# Side-chain requirements of a minibinder against elongation factor 1-beta

The target was elongation factor 1-beta of *Haloarcula marismortui*, a nucleotide exchange factor in protein synthesis.

Target sequence: MGKVAAKIKVMPESPEVDLDDLQERLEGVLPEGTKINGFEREDVAFGLVALTPTVIVPDDTGGTEAVEEAFANVDDVESVSIESTGRL

The site lay across several strands and adjoining loops, where hydrophobic side chains were bordered by mostly acidic ones. The design set against it was a helical minibinder of 94 residues.

Starting design: SRRLYRSLLMYINRMAAAKGAGDEGGVERELQNARRLLVRRFPSLRDDVDAEIDEFRRGLQNERFAEALIQDPTLRRLIARTIIARLAALEAAQ

Backbone model:
Amino acid sequence: MGKVAAKIKVMPESPEVDLDDLQERLEGVLPEGTKINGFEREDVAFGLVALTPTVIVPDDTGGTEAVEEAFANVDDVESVSIESTGRL
Amino acid sequence: SRRLYRSLLMYINRMAAAKGAGDEGGVERELQNARRLLVRRFPSLRDDVDAEIDEFRRGLQNERFAEALIQDPTLRRLIARTIIARLAALEAAQ
């Protein structure tokens, strides 16, 4: 069964958002059959930090849409966007 | 306030458009418009406003940030809210 790795950039709503807590909450909303394989953090500006998990999804589930939706519904998330994808 | 946010966002949107068009004079004009707006609202925080404007100016020299600002209206809205919230918090702490 093939898998896809996707880097999904999550912008917090403010610089005051606790990124360790946000990481835990993102892990907690993953759809069945998906996992997070690490996070990257990037300073953007004005104290804002982009949080980019690498998510592993099954190739046969229509890609990353369910994960994007789940992340977008987490409190303190301003935006969710795909940075890159790669087949594993 | 909503009026402050809308005015600041307007200047940031113009700034992004000027940057995308290679109009560095326009970028600086809109930065100064934003500065005047913020100093008028937060007159006791002139140095802090200048620091926010300087961070914006420095950020626009970074290609990755400039491109994100040009392409992403959600980022522009988030930045406007963030700047106002940071200055409001400093004002409240006085």
């Amino acid at each position: 069964m093939g898998k896809v790795a996707a880097k999904i950039k999550v912008m917090p709503e403010s610089p005051e958002v606790d990124l360790d807590d946000l990481q835990e909450r993102l892990e907690g909303v993953l759809p069945e059959g998906t996992k997070i394989n690490g996070f990257e953090r990037e300073d953007v500006a004005f104290g804002l930090v982009a949080l980019t998990p690498t998510v592993i999804v099954p190739d046969d589930t229509g890609g990353t849409e369910a994960v994007e939706e789940a992340f977008a519904n987490v409190d303190d998330v301003e935006s969710v966007s795909i940075e890159s994808t790669g087949r594993l | 306030s909503r009026r402050l946010y809308r005015s600041l966002l307007m200047y940031i949107n113009r700034m992004a458009a000027a940057k995308g068009a290679g109009d560095e004079g326009g970028v600086e004009r809109e930065l100064q418009n934003a500065r005047r707006l913020l100093v008028r609202r937060f007159p006791s925080l002139r140095d802090d406003v200048d620091a926010e404007i300087d961070e914006f100016r420095r950020g626009l020299q970074n290609e990755r940030f400039a491109e994100a600002l040009i392409q992403d209206p959600t980022l522009r809205r988030l930045i406007a809210r963030t700047i106002i919230a940071r200055l409001a918090a400093l004002e409240a702490a006085q």

On the target, M11, P15, V44, A45, F46 and L48 supplied the nonpolar surface, and K9, E13, E42, E78 and E83 the charges. In the starting complex, binder helices 3 and 5 met at the target's loop residue F46, helix 4 lay against target E42, V44 and A45, and helix 5 also covered the surface from target E78 to P15.

All structures and binding outcomes described here were computed, and none was measured. Each mutant carried two replacements and was compared with the running best from which it was made, initially the starting design.

## The loops bearing target P15 and F46

The pair T82L and E91A was predicted to be strongly affinity-reducing. On binder helix 5, T82 had rested against target P15 and L48, whereas E91 had no stable contact. The mutant could not be placed on the target with confidence, so its contacts were unknown. Crowding by the longer leucine was a plausible cause, although the two replacements were not separated.

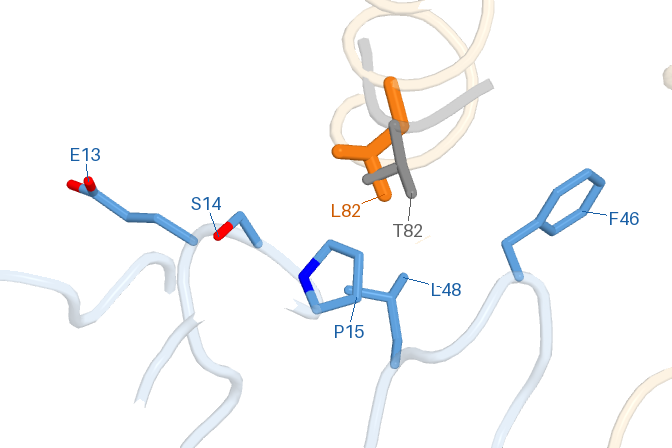
T82L beside target E13, S14, P15, F46 and L48, with the old side chain in gray, the new one in orange and target residues in blue. Each close-up shows one of several predicted models, with close polar atoms joined by dashes; the text counts only contacts that most of the models share.

Relative to the running best, F56M with Q71E made the modelled interaction slightly stronger. The flexible methionine on helix 3 lay against target F46, as the phenylalanine had, while position 71 on helix 4 made no lasting contact in either form. Binder R64 lost its salt bridge to target E83. These contacts did not explain the small gain. Both replacements were carried forward.

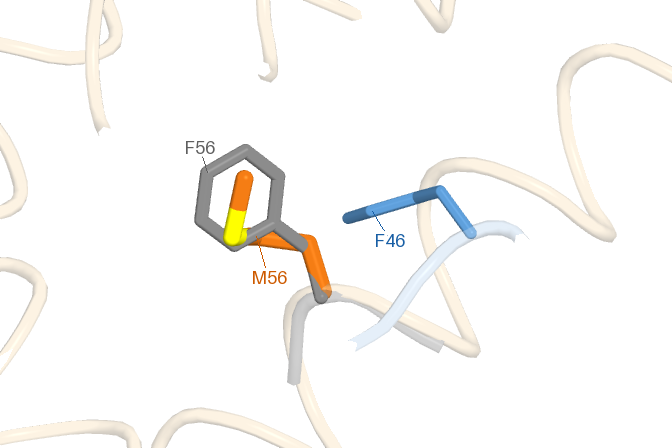
F56M beside target F46.

The variant carrying M56V and I79V was expected to bind far worse. Binder M56 and I79 had both touched target F46, from helices 3 and 5 respectively, and no reliable complex emerged once they were shortened. The two valines may have left the aromatic ring too loosely enclosed.

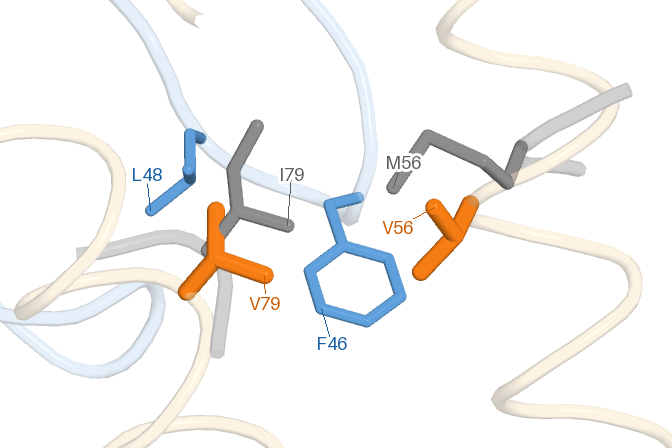
I79V and M56V with target F46 and L48.

E52A with R86Q made the design a better predicted binder than the running best. Binder E52 on helix 3 had leaned on target F46, which alanine only grazed. On helix 5, glutamine kept the arginine's hydrogen bond to the F46 backbone but gave up its packing. Having fewer charged groups around a hydrophobic ring may have lowered the cost of shedding water, though neither replacement could be credited alone. This mutant became the running best.

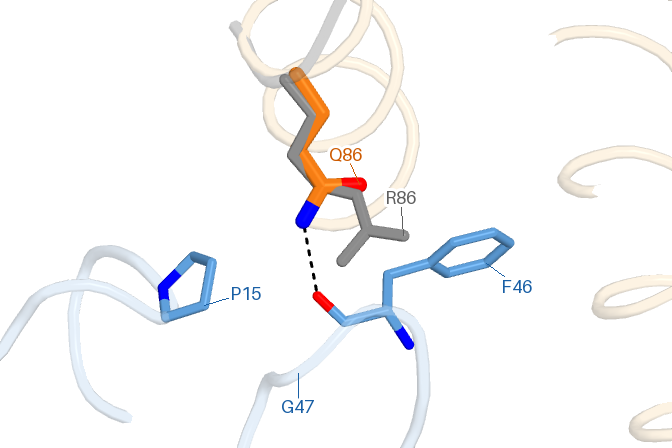
R86Q near target P15, F46 and G47.

Together, I79Y and R81K were computed to reduce affinity sharply. Binder I79 had adjoined target F46, while R81 had formed a salt bridge with target E78 and a hydrogen bond to the backbone of target E13. No dependable binding mode remained. Tyrosine may have been too bulky, or lysine unable to reproduce both interactions of the broader guanidinium group.

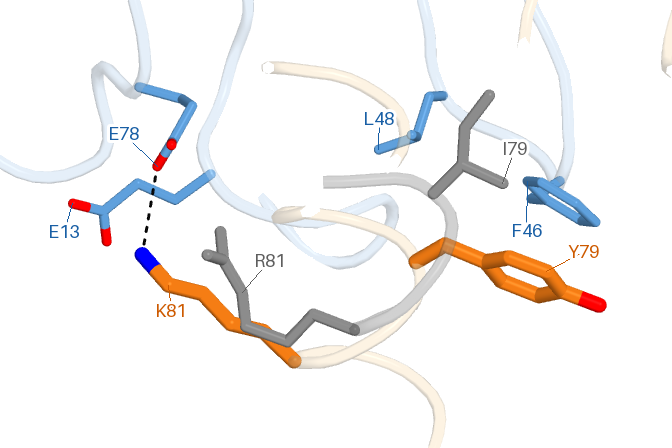
R81K and I79Y with target E13, F46, L48 and E78.

Compared with the running best, E55W with R81S made the predicted interaction far weaker. Binder E55 on helix 3 had lain against target F46 and hydrogen-bonded to its backbone, and R81 had engaged target E13 and E78. The mutant's position on the target was uncertain. Tryptophan lacks a carboxylate and serine is short and uncharged, so two polar anchors were probably removed at once.

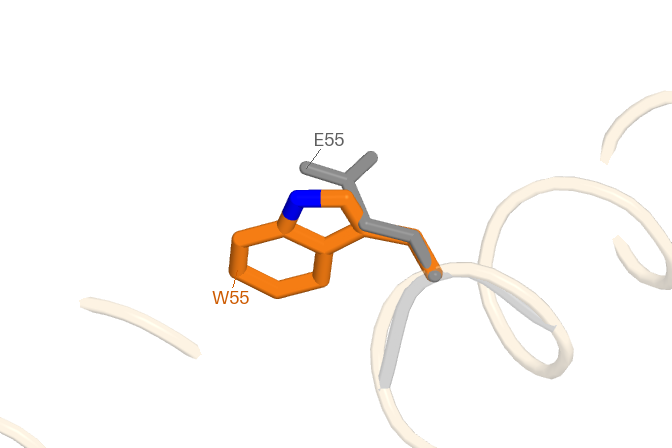
E55W, with the old binder laid onto the new pose and no target residue near enough to be drawn.

## Helix 5 along target E78 and L48

The variant with T74E and T82I bound far worse in the prediction. Binder T74 had sat against target E78, and glutamate now brought a second negative charge close to it, a likely source of repulsion. Isoleucine retained the threonine's contacts with target P15 and L48, but binder R81 lost its hydrogen bond to target E13, and binder R64 came near the similarly charged target K9. Both replacements may have contributed.

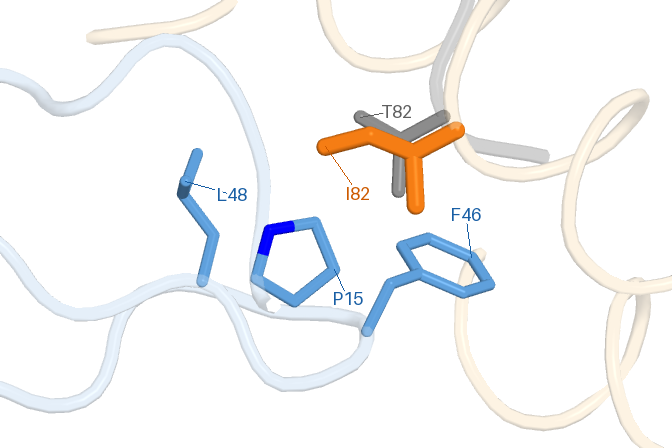
T82I among target P15, F46 and L48.

L78F with T82I yielded a far poorer predicted binder than the running best. Binder L78 had fitted among target E13, L48 and E78, one helical turn from T82, which shared the contact with L48. The mutant had no trustworthy docked arrangement. Enlarging two neighbours on the same face may have kept helix 5 from settling onto the target.

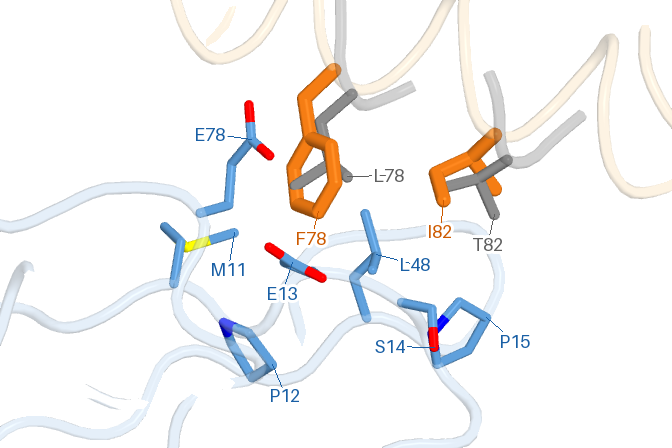
L78F and T82I with target M11, P12, E13, S14, P15, L48 and E78.

## The strand bearing target V44 and its surroundings

The pair G59S and A68M was predicted to be affinity-enhancing. Neither original residue had made a persistent contact. Methionine reached from helix 4 to target V44, while serine on helix 3 just brushed target V44 and A45. Added hydrophobic burial offered one explanation, and replacing a helical glycine may also have steadied the binder. Both replacements entered the running best.

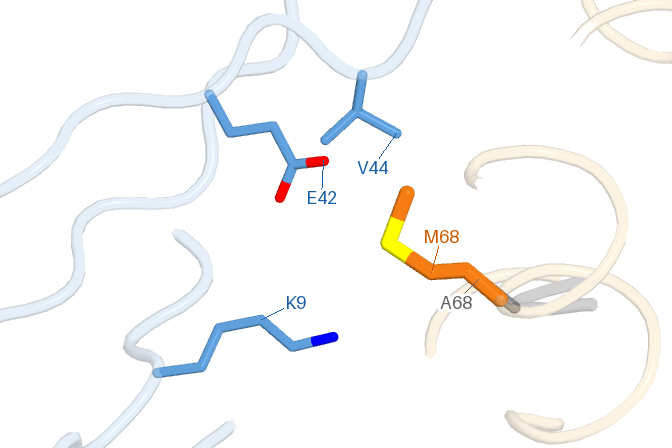
A68M facing target K9, E42 and V44.

Relative to that design, F65V with T82M made the computed interaction much weaker. Binder F65 on helix 4 had covered target V44 and A45, but valine reached only V44. Methionine added target S14 to the P15 and L48 contacts. Binder M68 and D72 engaged target K9, while binder L78 lost target M11 and E13 and binder R64 no longer packed against target E42. The pattern suggested a shifted binder whose new contacts did not repay its losses.

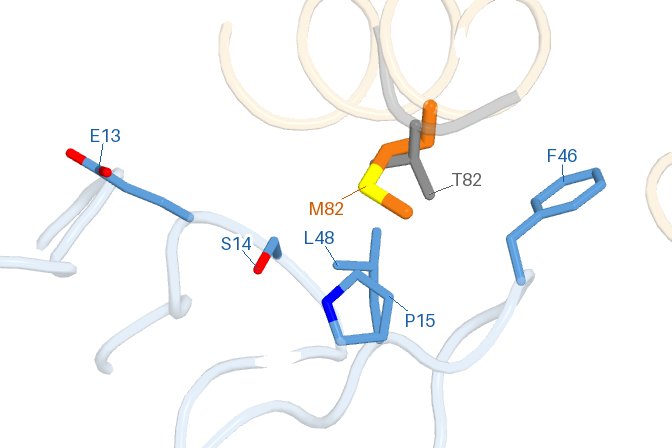
T82M beside target E13, S14, P15, F46 and L48.

The variant carrying M68W and D72Y was expected to bind about equally well. Tryptophan touched target K9, E42 and A50 as well as the V44 reached by methionine. In the binder's adjoining loop, D72 had only skimmed target K9, whereas tyrosine lay against target K9 and S81 and hydrogen-bonded to target E83. The contacts did not reveal why this broader footprint brought no gain, and the running best was retained.

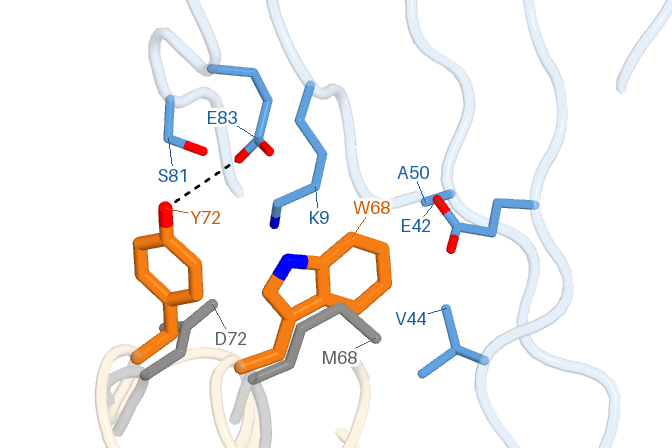
M68W and D72Y with target K9, E42, V44, A50, S81 and E83.

T82V with E91R gave a binder predicted to be equivalent to the running best, and was not adopted. Valine preserved the contacts with target P15 and L48, and binder position 91 still had no steady partner. Because valine closely matches threonine in size and branching, the result suggested that shape mattered more at position 82 than the hydroxyl group.

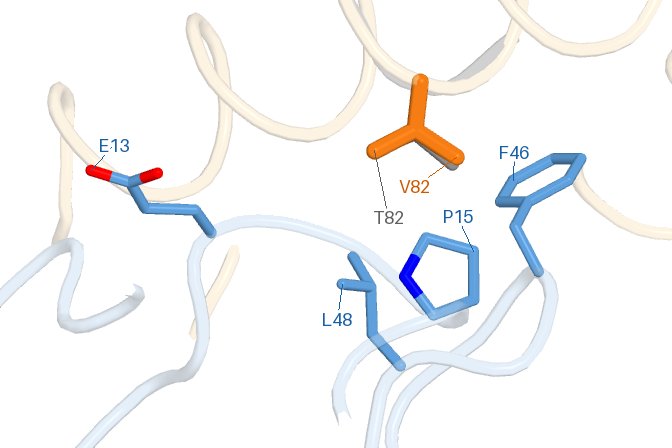
T82V near target E13, P15, F46 and L48.

The pair T74S and L75V was computed to be affinity-neutral. Early in helix 5, serine exchanged packing against target E78 for a hydrogen bond to target S79, and valine met target M11 where leucine had met target V44. Binder D72 and R77 gained salt bridges to target K9 and E78 respectively, while binder R64 and T82 lost packing against target E42 and L48. The changes apparently balanced, and neither replacement was kept.

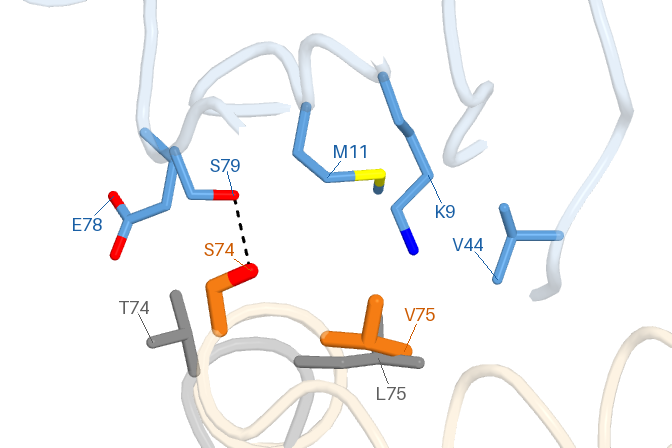
T74S and L75V with target K9, M11, V44, E78 and S79.

S59V with F65L made the modelled interaction neither stronger nor weaker, leaving the running best in place. Valine, like serine, scarcely reached target V44 and A45, and leucine held V44 but released A45. Binder E55 picked up that alanine, and binder R58 hydrogen-bonded to the V44 backbone. Binder M68 moved from target V44 to K9, and binder L78 lost target M11. Neighbouring residues thus seemed to compensate for the missing ring.

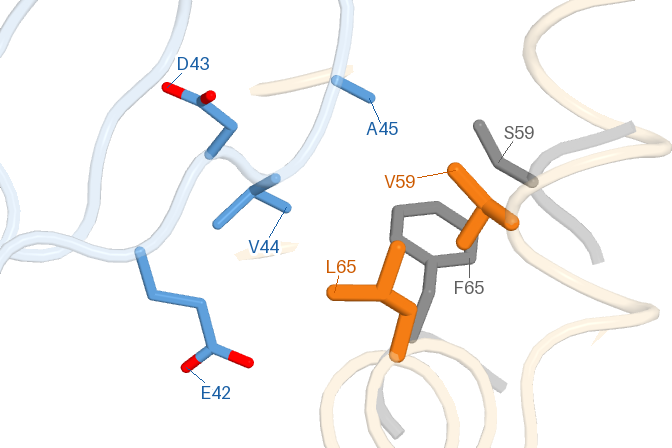
F65L and S59V along target E42, D43, V44 and A45.

## The rim of the F46 loop and the flanking charges

The variant with A52Y and E55D was predicted to bind worse. Tyrosine made fuller contact with target F46 than alanine had, but aspartate, one methylene shorter than glutamate, lost the hydrogen bond to the F46 backbone and hardly reached that residue. Binder L78 and T82 also parted from target M11 and L48 respectively. The missing bond was a plausible cause, as was renewed bulk at binder position 52.

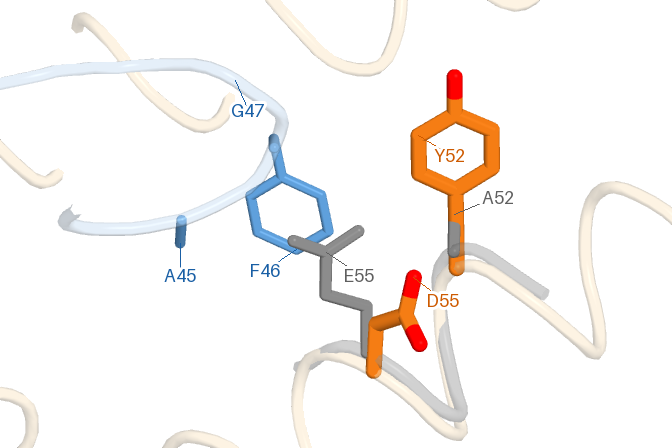
E55D and A52Y beside target A45, F46 and G47.

Relative to the running best, M68I with T82W made the design a much poorer binder in the computation. Binder M68 had contacted target V44, and T82 target P15 and L48, but the mutant gave no credible complex to inspect. An indole probably could not fit the space occupied by threonine, although isoleucine's shorter reach at position 68 may also have mattered.

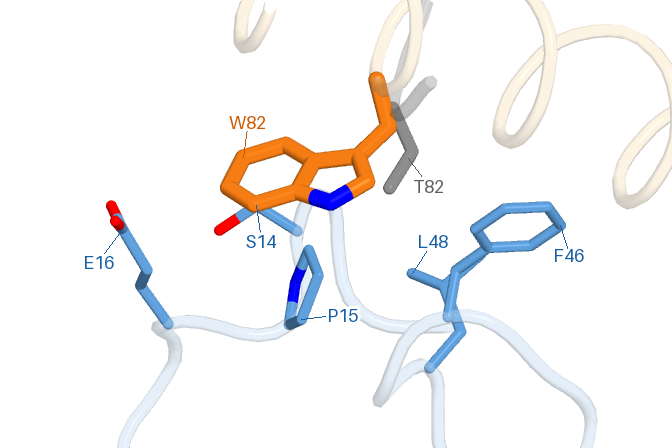
T82W with target S14, P15, E16, F46 and L48.

The pair A52I and T82I was modelled as affinity-reducing. Binder I52 pressed against target F46, which alanine had barely met, and I82 remained on target P15 and L48. Binder L78 lost target M11, and binder R81 lost its hydrogen bond to target E13, as it had when T82I accompanied T74E. The recurrence suggested that even modest extra bulk at position 82 displaced its neighbours.

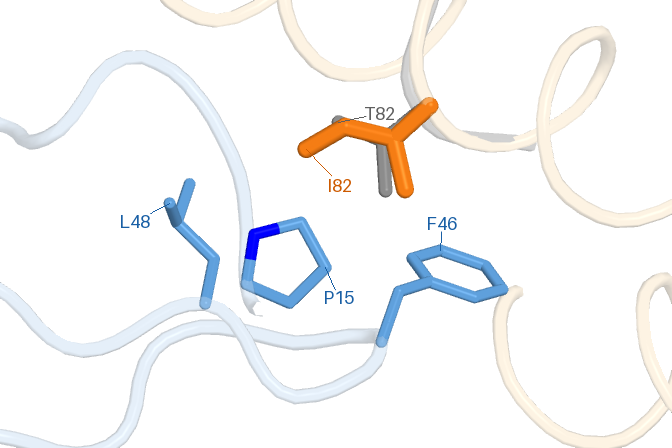
T82I beside target P15, F46 and L48.

R64K with R81Y made the predicted interaction weaker than that of the running best. On helix 4, lysine kept the arginine's packing and salt bridge with target E42 and avoided the positive charge of target K9, but lost the bridge to target E83. Tyrosine made no consistent contact, forfeiting both links to target E13 and E78, and binder L78 lost target M11. Poorer pairing with the acidic border was the likely cost.

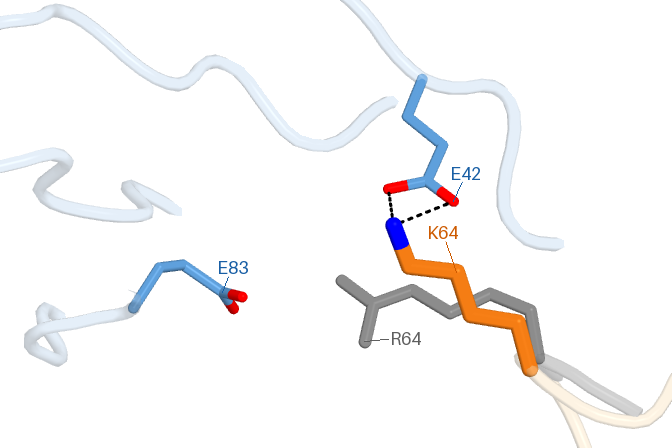
R64K facing target E42 and E83.

The variant carrying G20A and Q86K was expected to bind about as well as the running best, and was not carried forward. Position 20 on helix 1 had no regular target contact before or after. Lysine traded the glutamine's hydrogen bond to the backbone of target F46 for packing against that residue, and binder D72 gained a salt bridge with target K9. That hydrogen bond therefore appeared replaceable.

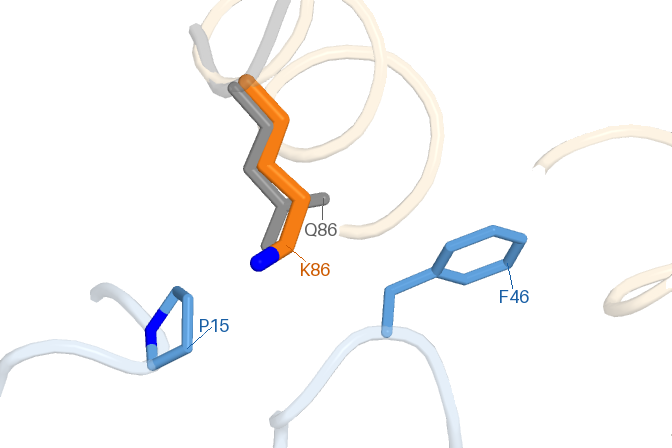
Q86K near target P15 and F46.

## The interface as a whole

The best design overall carried E52A, F56M, G59S, A68M, Q71E and R86Q. It was predicted to bind far better than the starting design, and its interface was modelled with confidence.

Best design: SRRLYRSLLMYINRMAAAKGAGDEGGVERELQNARRLLVRRFPSLRDDVDAAIDEMRRSLQNERFAEMLIEDPTLRRLIARTIIAQLAALEAAQ

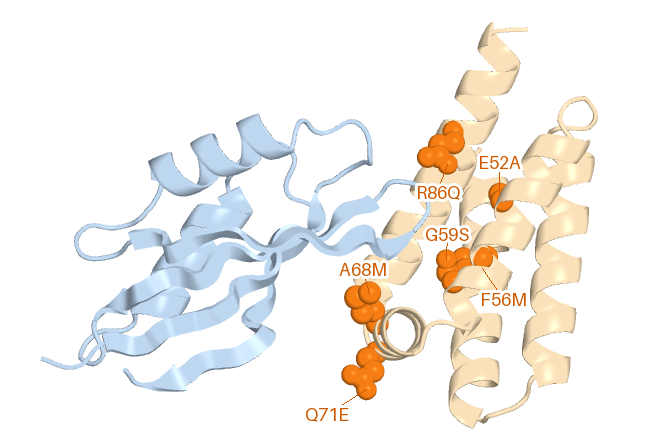
The whole final complex, with the target in pale blue, the binder in pale orange and side chains that differ from the start as orange spheres.

Since replacements came in pairs, preferences at single positions remained inferences. The predictions favored a hydrophobic enclosure for target F46, built from binder M56, I79 and I83, with a full-length glutamate at binder position 55 reaching the loop backbone. Alanine suited binder position 52, and either glutamine or lysine served at 86. Over target V44, they favored substantial nonpolar side chains: phenylalanine or leucine at binder position 65, and methionine or tryptophan at 68.

Along helix 5, the predictions favored leucine at 78 against target M11 and L48, a small uncharged residue at 74, and threonine or valine at 82. Arginines at binder positions 64 and 81 matched the target's acidic border. The changes to avoid were any side chain larger than valine at 82, aromatic bulk at 78 or 79, shortening 56 and 79 together, giving up E55 or R81, and placing a negative charge beside target E78.